The target is the bacterial HicB-like antitoxin of toxin-antitoxin system domain-containing protein.

Target sequence: MEEPRIMIKEGRLSILLAQEGMEYCAFCPELDIVTEMDSPEEAINDMIEAIKDYAEEYMGDIELYSKSPNRAHHLPYIKAISLCKTDWELKMLIEIKHGFVHV

Starting minibinder: METEEERIRRVKRHPQQLVGLGVRLIFNSDELSEEEKEAIRKEMQELIDEINKNPDIPRTRLAKMVMDYMKENQ

Modelled complex:
């Protein structure tokens, strides 16, 4: 075991990358966000920006969002994101996975 | 004061969140109670209403597909 249990499991985010026709989709199931772009790099970058923007919005009104039935479960992830001071730290919370690949 | 670029990014999140909830509703329905499904549908409809109010947001292909799904499954 090379990295047995140092990973921060709480607040860990997934980006599932899939190709849909001529477009690429990134899906973050922990936050229920999908982005669509013409390349895998653009889709991932757009997802990272969407995550940052959503976390900022959420933190701006925690009482509203944390009590919403469809958003309350986002809170642990939002708190972990809010503690990141750099894009590097945010990217360390993210695991990119390949989802549905079409040929 | 919100800049035009900030406004565009904020409203762009509506189709992104709509599709995300749609994936959960459509592909994870067996794991959802009827109460959870109804809560998801309600928020999806609120997002659709916001998208329709904002002509500046291009409707993404997946967002349009989810919007059509919602109409067909009323």
């Amino acid at each position: 075991m090379e990295e047995p249990r140092i990973m921060i499991k709480e607040g860990r985010l997934s980006i599932l990358l899939a190709q849909e026709g001529m477009e690429y989709c990134a899906f973050c199931p922990e936050l229920d966000i999908v982005t669509e772009m013409d390349s895998p790099e653009e889709a991932i970058n757009d997802m990272i920006e969407a995550i940052k923007d959503y976390a900022e919005e959420y933190m701006g009104d925690i009482e509203l969002y944390s009590k919403s039935p469809n958003r309350a479960h986002h809170l642990p992830y939002i708190k972990a994101i809010s503690l990141c001071k750099t894009d590097w730290e945010l990217k360390m919370l993210i695991e990119i996975k390949h989802g549905f690949v079409h040929v | 004061m919100e800049t035009e670029e900030e406004r565009i990014r904020r409203v762009k999140r509506h189709p992104q969140q709509l599709v995300g909830l749609g994936v959960r509703l459509i592909f994870n329905s067996d794991e959802l109670s009827e109460e959870e499904k109804e809560a998801i549908r309600k928020e999806m409809q609120e997002l659709i209403d916001e998208i329709n109010k904002n002509p500046d947001i291009p409707r993404t292909r997946l967002a349009k597909m989810v919007m059509d799904y919602m109409k067909e499954n009323q």

All structures and changes in binding described here are computational predictions, not experimental observations.

## Step 1: Q17D/I40Y

Q17D/I40Y ranked far worse than the starting design, which remained the baseline. Q17, in binder helix 1, had hydrogen-bonded to target R71, while I40 in helix 2 only grazed target N70. The variant could not be placed reliably on the target, so neither the new negative charge nor the bulky ring could be singled out.

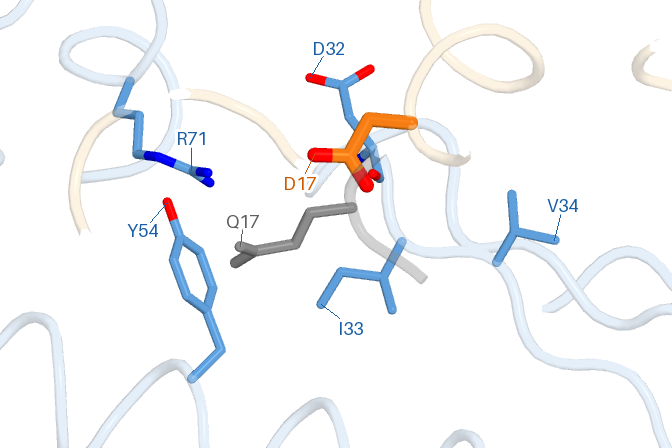
Q17D near target D32, Y54 and R71, with the old side chain gray, the new one orange and target residues blue. Only one of the repeated predictions is pictured each time, with dashes for its possible hydrogen bonds; only those that persist from model to model count as bonds in the text.

## Step 2: Q17R

Q17R ranked far better and became the baseline. In place of glutamine's hydrogen bond to target R71, arginine lay against that residue and hydrogen-bonded to the backbone of target L31 and N70. Reaching those backbone groups probably outweighed the cost of bringing two positive charges together. Binder R13 also traded its salt bridge with target E57 for one with D46 and settled against target A50, while binder K12 lost its own bridge to D46.

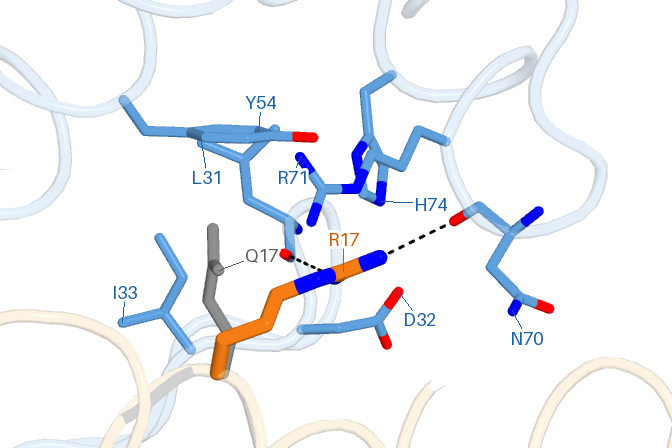
Q17R among target L31, D32, N70 and R71.

## Step 3: V19A/L62N

The pair V19A/L62N ranked better and was carried forward. In helix 1, the smaller alanine still touched target V34. In helix 3, asparagine preserved leucine's packing and backbone hydrogen bond with target E36 and added a side-chain hydrogen bond to it. An amide plausibly suits this acidic strand residue better than a hydrocarbon does, although neither replacement was tested alone.

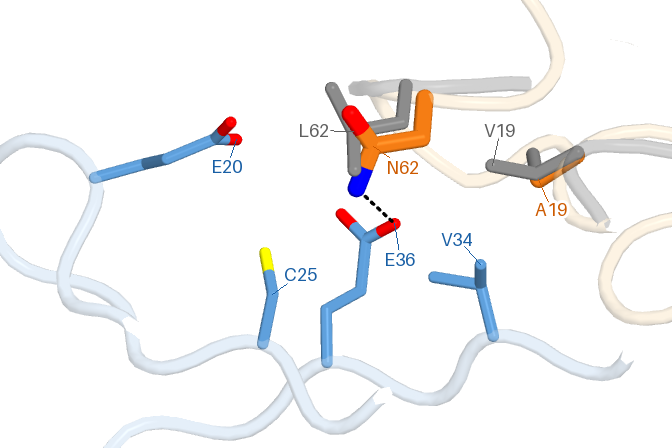
V19A and L62N beside target E20, C25, V34 and E36.

## Step 4: R13Y/R61A

With R13Y/R61A, the design ranked far worse. Binder R13 had formed salt bridges with D46 and D53 on a target helix, and R61, in binder helix 3, had paired with target E23. No dependable pose emerged. Removing two positive charges that faced acidic residues was a likely cause, but their shares could not be separated.

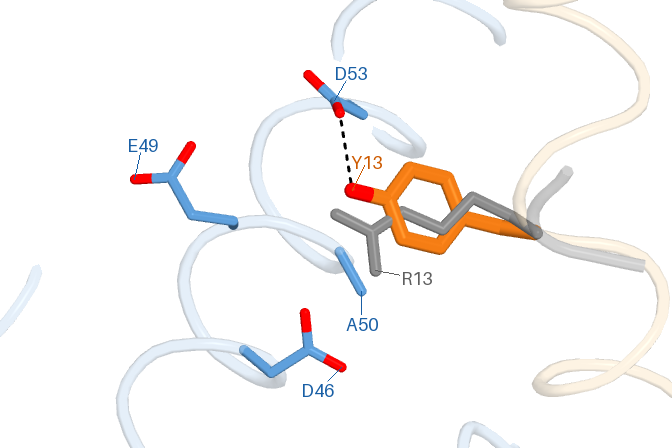
R13Y facing target D46, E49, A50 and D53.

## Step 5: R9V/R13M

R9V/R13M, both in helix 1, ranked far worse than the baseline. Binder R9 had rested against target D53 and paired with target E56, next to the acids held by binder R13. The variant's position was uncertain, but neither valine nor methionine can form a salt bridge, which suggested that this patch needs more than hydrophobic cover.

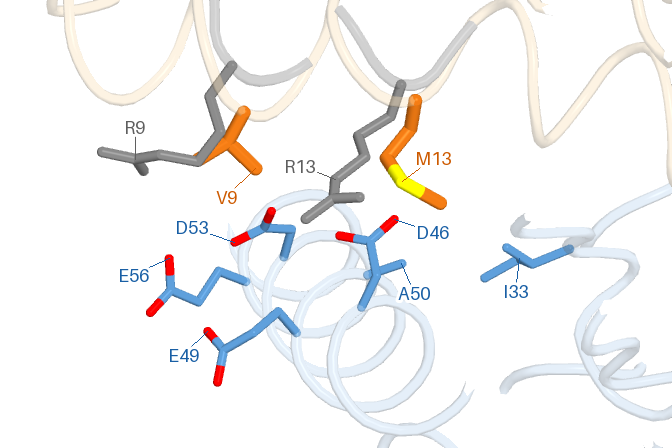
R9V/R13M laid onto the earlier design's pose, near target D46, A50, D53 and E56.

## Step 6: R61W/N62Y

The aromatic replacements R61W/N62Y ranked far worse. Both positions kept their backbone hydrogen bonds to target E36, and tyrosine reached target E20, C25, V34 and H102. However, the salt bridge from binder R61 to target E23 disappeared, as did asparagine's side-chain bond to E36, and binder R9 and R24 lost packing elsewhere. The large rings may have disturbed the overall fit despite their new contacts.

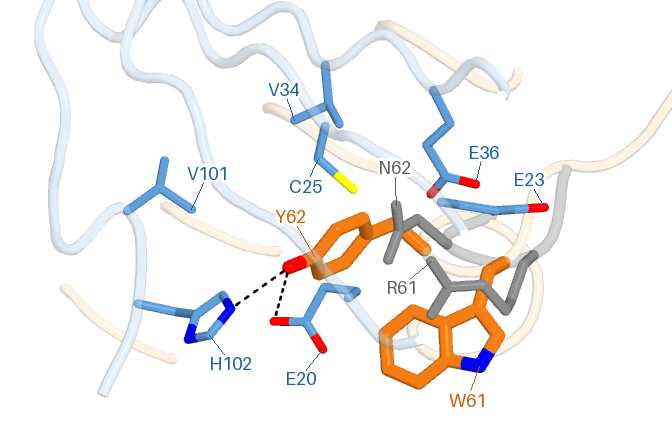
R61W/N62Y with target E20, E23, C25, V34, E36 and H102.

## Step 7: T60N

T60N, in the loop before binder helix 3, ranked worse. Asparagine leaned on target E36 as threonine had, but binder N62 lost its packing against E36, and binder E43 its packing against target N70. The local contact did not explain the result; perhaps the branched threonine held the loop in a more suitable shape.

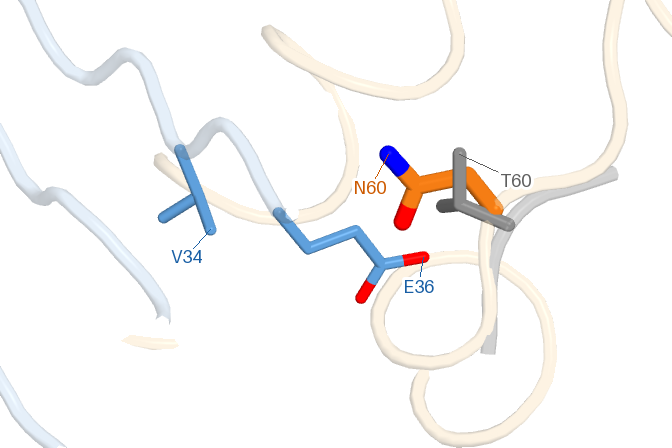
T60N next to target V34 and E36.

## Step 8: E43R

The charge reversal E43R ranked far worse. From helix 2, glutamate had hydrogen-bonded to N70 and formed a salt bridge with R71, both in a target loop. With arginine, no trustworthy arrangement of the complex was found, probably because attraction to R71 had become repulsion. The like charge tolerated at binder position 17 had come with compensating backbone bonds.

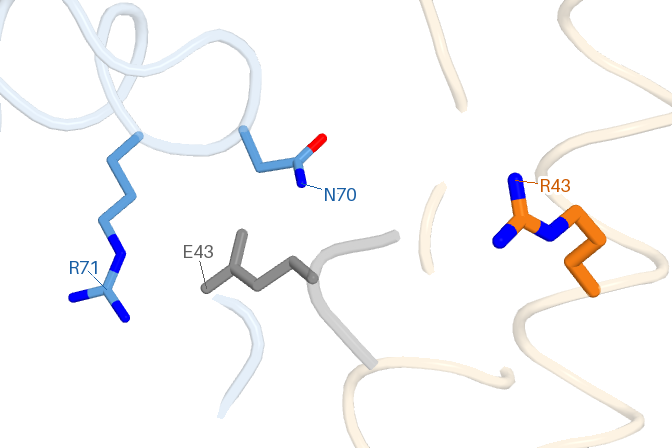
E43R superimposed on the earlier design's pose, beside target N70 and R71.

## Step 9: R24I

R24I ranked worse than the baseline. This helix 1 arginine had lain along target D32 and formed a salt bridge with it. Isoleucine gave up both interactions and touched target F27 instead. The hydrophobic contact apparently did not repay the loss of the charge pair.

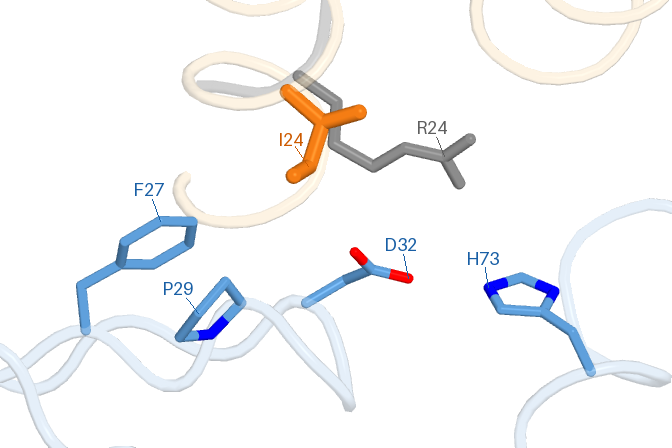
R24I near target F27, P29, D32 and H73.

## Step 10: R9H

With R9H, the design ranked worse. Histidine only brushed target E56, where arginine had made a salt bridge while also contacting target D53. Binder Q16 lost its hydrogen bond to target D46 as well. Being shorter and mostly neutral, histidine was probably a poor partner for these acids.

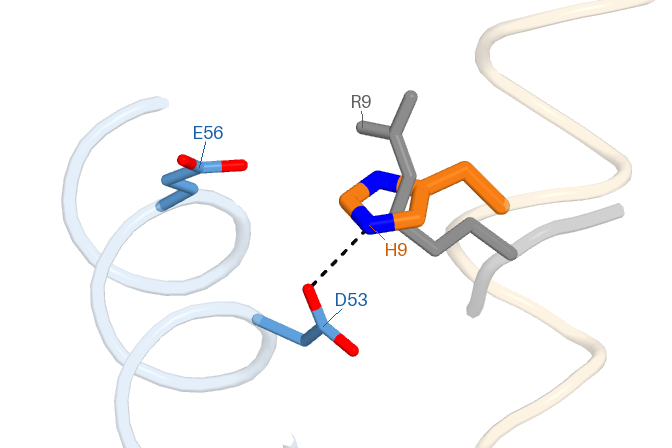
R9H opposite target D53 and E56.

## Step 11: A19R

A19R ranked far worse. Arginine retained alanine's contact with target V34 and even added a salt bridge to target E20, while binder R24 lost its packing against target D32 and gained a hydrogen bond to target H73. These contacts did not readily explain so large a drop. One possibility was that a site that had accommodated valine and alanine had too little room for arginine.

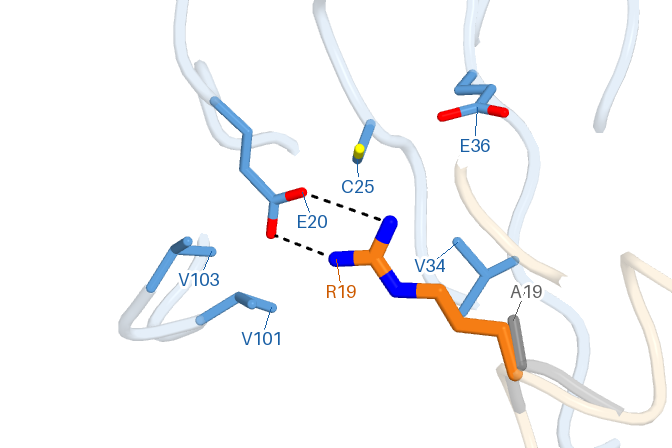
A19R among target E20, C25, V34 and E36.

## Step 12: R24F/A39M

Together, R24F/A39M ranked far worse. In helix 2, methionine reproduced alanine's contact with target P69 and its backbone hydrogen bond to target N70. Phenylalanine lost the salt bridge to target D32 and made only glancing contact with that residue and target F27. That loss echoed R24I, though the larger methionine may have added a cost of its own.

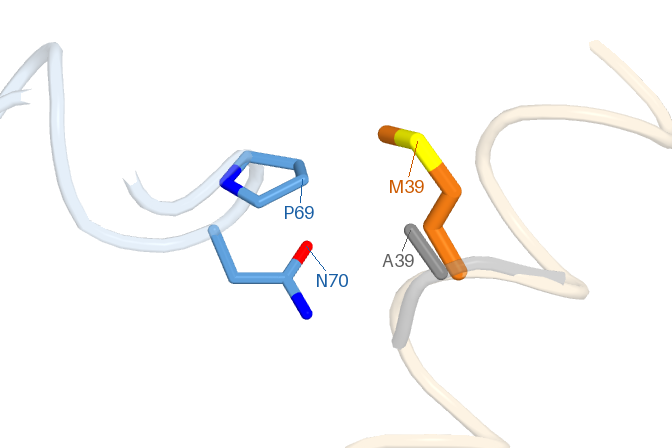
A39M beside target P69 and N70.

## Step 13: R10I/T60R

R10I/T60R ranked worse. Each position kept its partner, with binder residue 10 in helix 1 against target E57 and binder residue 60 against target E36. Notably, the new arginine made no salt bridge to E36. Elsewhere, binder R17 lost its packing against target R71, while binder R9 gained a bridge to target D53. These mixed changes pointed to no clear cause.

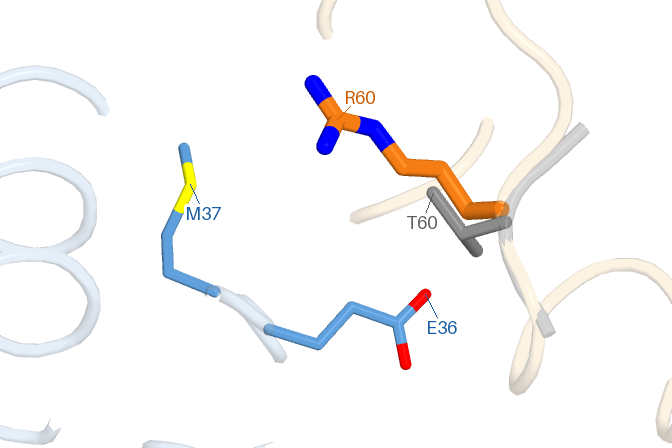
T60R near target E36 and M37.

## Step 14: N28L/M65F

N28L/M65F ranked better and became the new baseline. Neither original residue had touched the target consistently. Leucine, in helix 1, now met target F27, the ring already contacted by binder V23, and binder R24 gained a hydrogen bond to the backbone of target P29. Extending the hydrophobic cover of F27 was a reasonable explanation. Still, F65 in helix 3, though it made no lasting target contact, could have contributed through the binder's own fold.

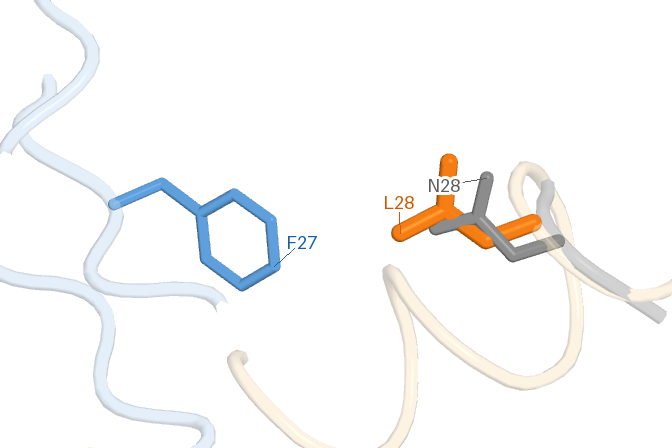
N28L alongside target F27.

## Step 15: R9K

R9K ranked about the same and was not kept. In this baseline, binder R9 only skimmed target D53, whereas lysine formed salt bridges with target D53 and E56. The added bridges brought no evident benefit, perhaps because water competes well for such pairs. Taken with R9H, this suggested that either long, positive side chain would serve.

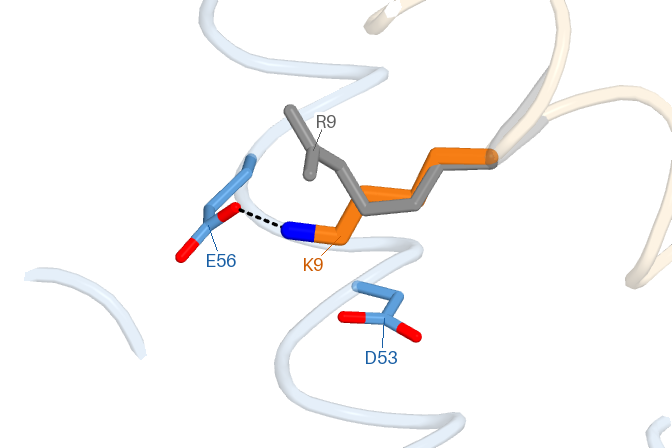
R9K opposite target D53 and E56.

## Step 16: L21F/E43N

The combination L21F/E43N ranked far worse. Binder L21, in helix 1, had sat against target D32, and binder E43 had engaged target N70 and R71. The variant had no well-defined placement. Losing the negative charge at position 43 would fit the result of E43R, but crowding by phenylalanine could not be excluded.

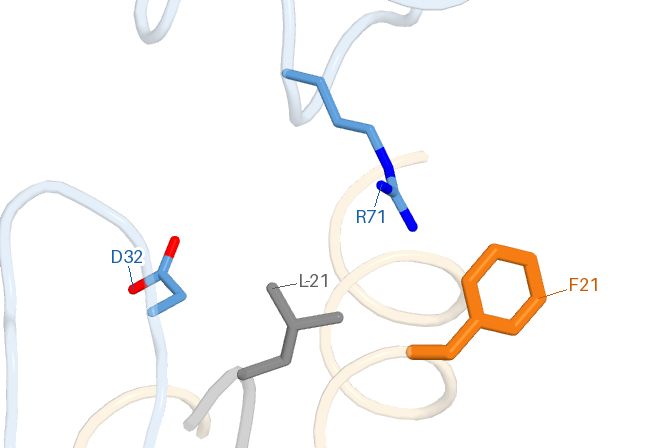
L21F laid onto the earlier design's pose, near target D32 and R71.

## Step 17: N52E/D68E

N52E/D68E left the ranking essentially unchanged, and the baseline stayed as it was. These positions, in binder helices 2 and 3, had no persistent contact with the target before or after. Exchanging polar residues outside the interface would be expected to matter little.

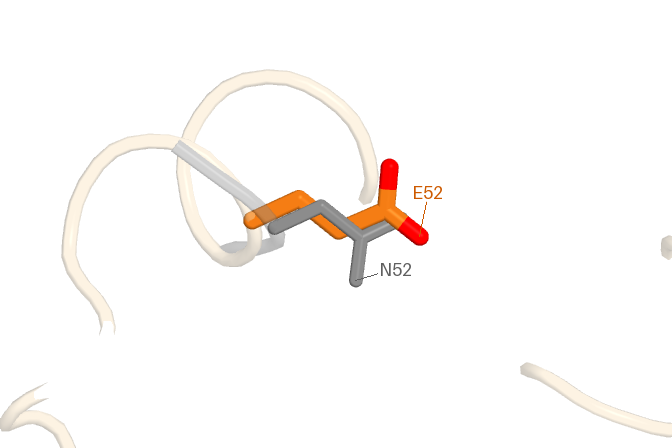
N52E, with no target residue close enough to be drawn.

## Step 18: R61P

R61P ranked about level with the baseline and was not adopted. Proline lacks a backbone amide hydrogen, and the backbone bond to target E36 vanished, leaving only light contact with target E23 and E36. Proline is often tolerated at the start of a helix, which may have offset the loss. Binder R61 no longer had its salt bridge to E23 in this baseline, so its side chain probably had little to lose.

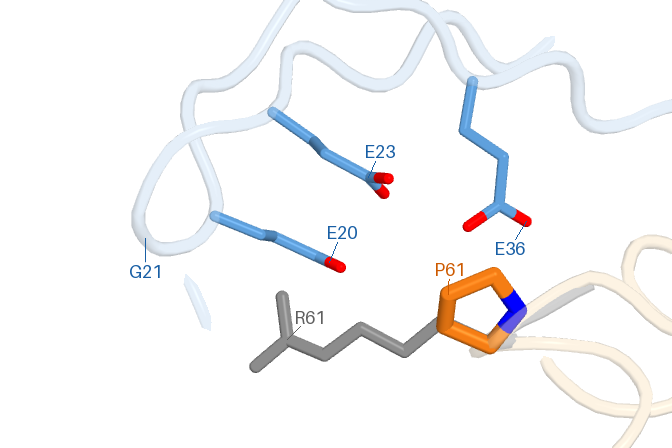
R61P near target E20, G21, E23 and E36.

## Step 19: V23D/R24V

V23D/R24V ranked far worse. Binder V23 had covered part of target F27, while binder R24 had engaged target D32 and the backbone of P29. The complex could no longer be modelled with confidence. Putting a carboxylate against an aromatic ring and removing a salt bridge were both plausible causes.

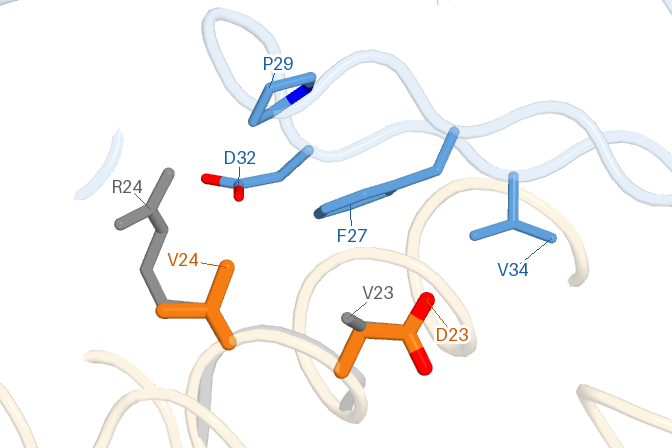
V23D/R24V overlaid on the earlier design's pose, with target F27, P29, D32 and V34.

## The resulting design

The best design was the baseline from step 14, which carried Q17R/V19A/N28L/L62N/M65F. It ranked far better than the start, and its interface was predicted with confidence.

Final sequence: METEEERIRRVKRHPQRLAGLGVRLIFLSDELSEEEKEAIRKEMQELIDEINKNPDIPRTRNAKFVMDYMKENQ

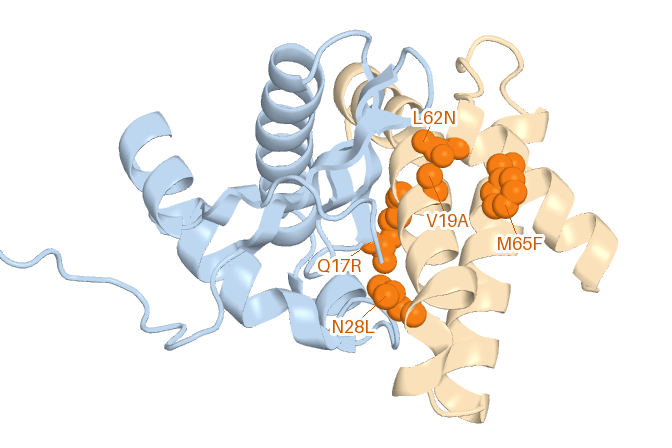
The whole final complex, with the target pale blue, the binder pale orange and side chains that differ from the start as orange spheres.

## What the predictions favor

Binder helix 1 carried most of the modelled interface. The clearest gain came from arginine at position 17, which reached the backbone of target L31 and lay against target R71. The predictions also favored positive side chains facing target acids: R24 at D32, arginine or lysine at position 9 near D53, and probably R13 at D46 and D53, although R13 was never replaced alone. Binder Q16, never varied, bonded backbone to backbone with target V34.

Hydrophobic residues appeared to suit the target's nonpolar strand residues, with a small side chain at binder position 19 against V34, and binder V23 and L28 against F27. Beyond helix 1, the favored binder had glutamate at 43 for target N70 and R71, and threonine at 60 and asparagine at 62 around target E36.

The predictions argued against removing the charges at binder positions 9, 13 and 24, reversing the charge at 43, placing arginine at 19, or putting large rings at both 61 and 62. Aspartate at 17 or 23 also warrants caution, though each was tried only in a pair. Overall, they favored keeping the main charge pairs intact while adding hydrogen bonds and modest hydrophobic cover around them.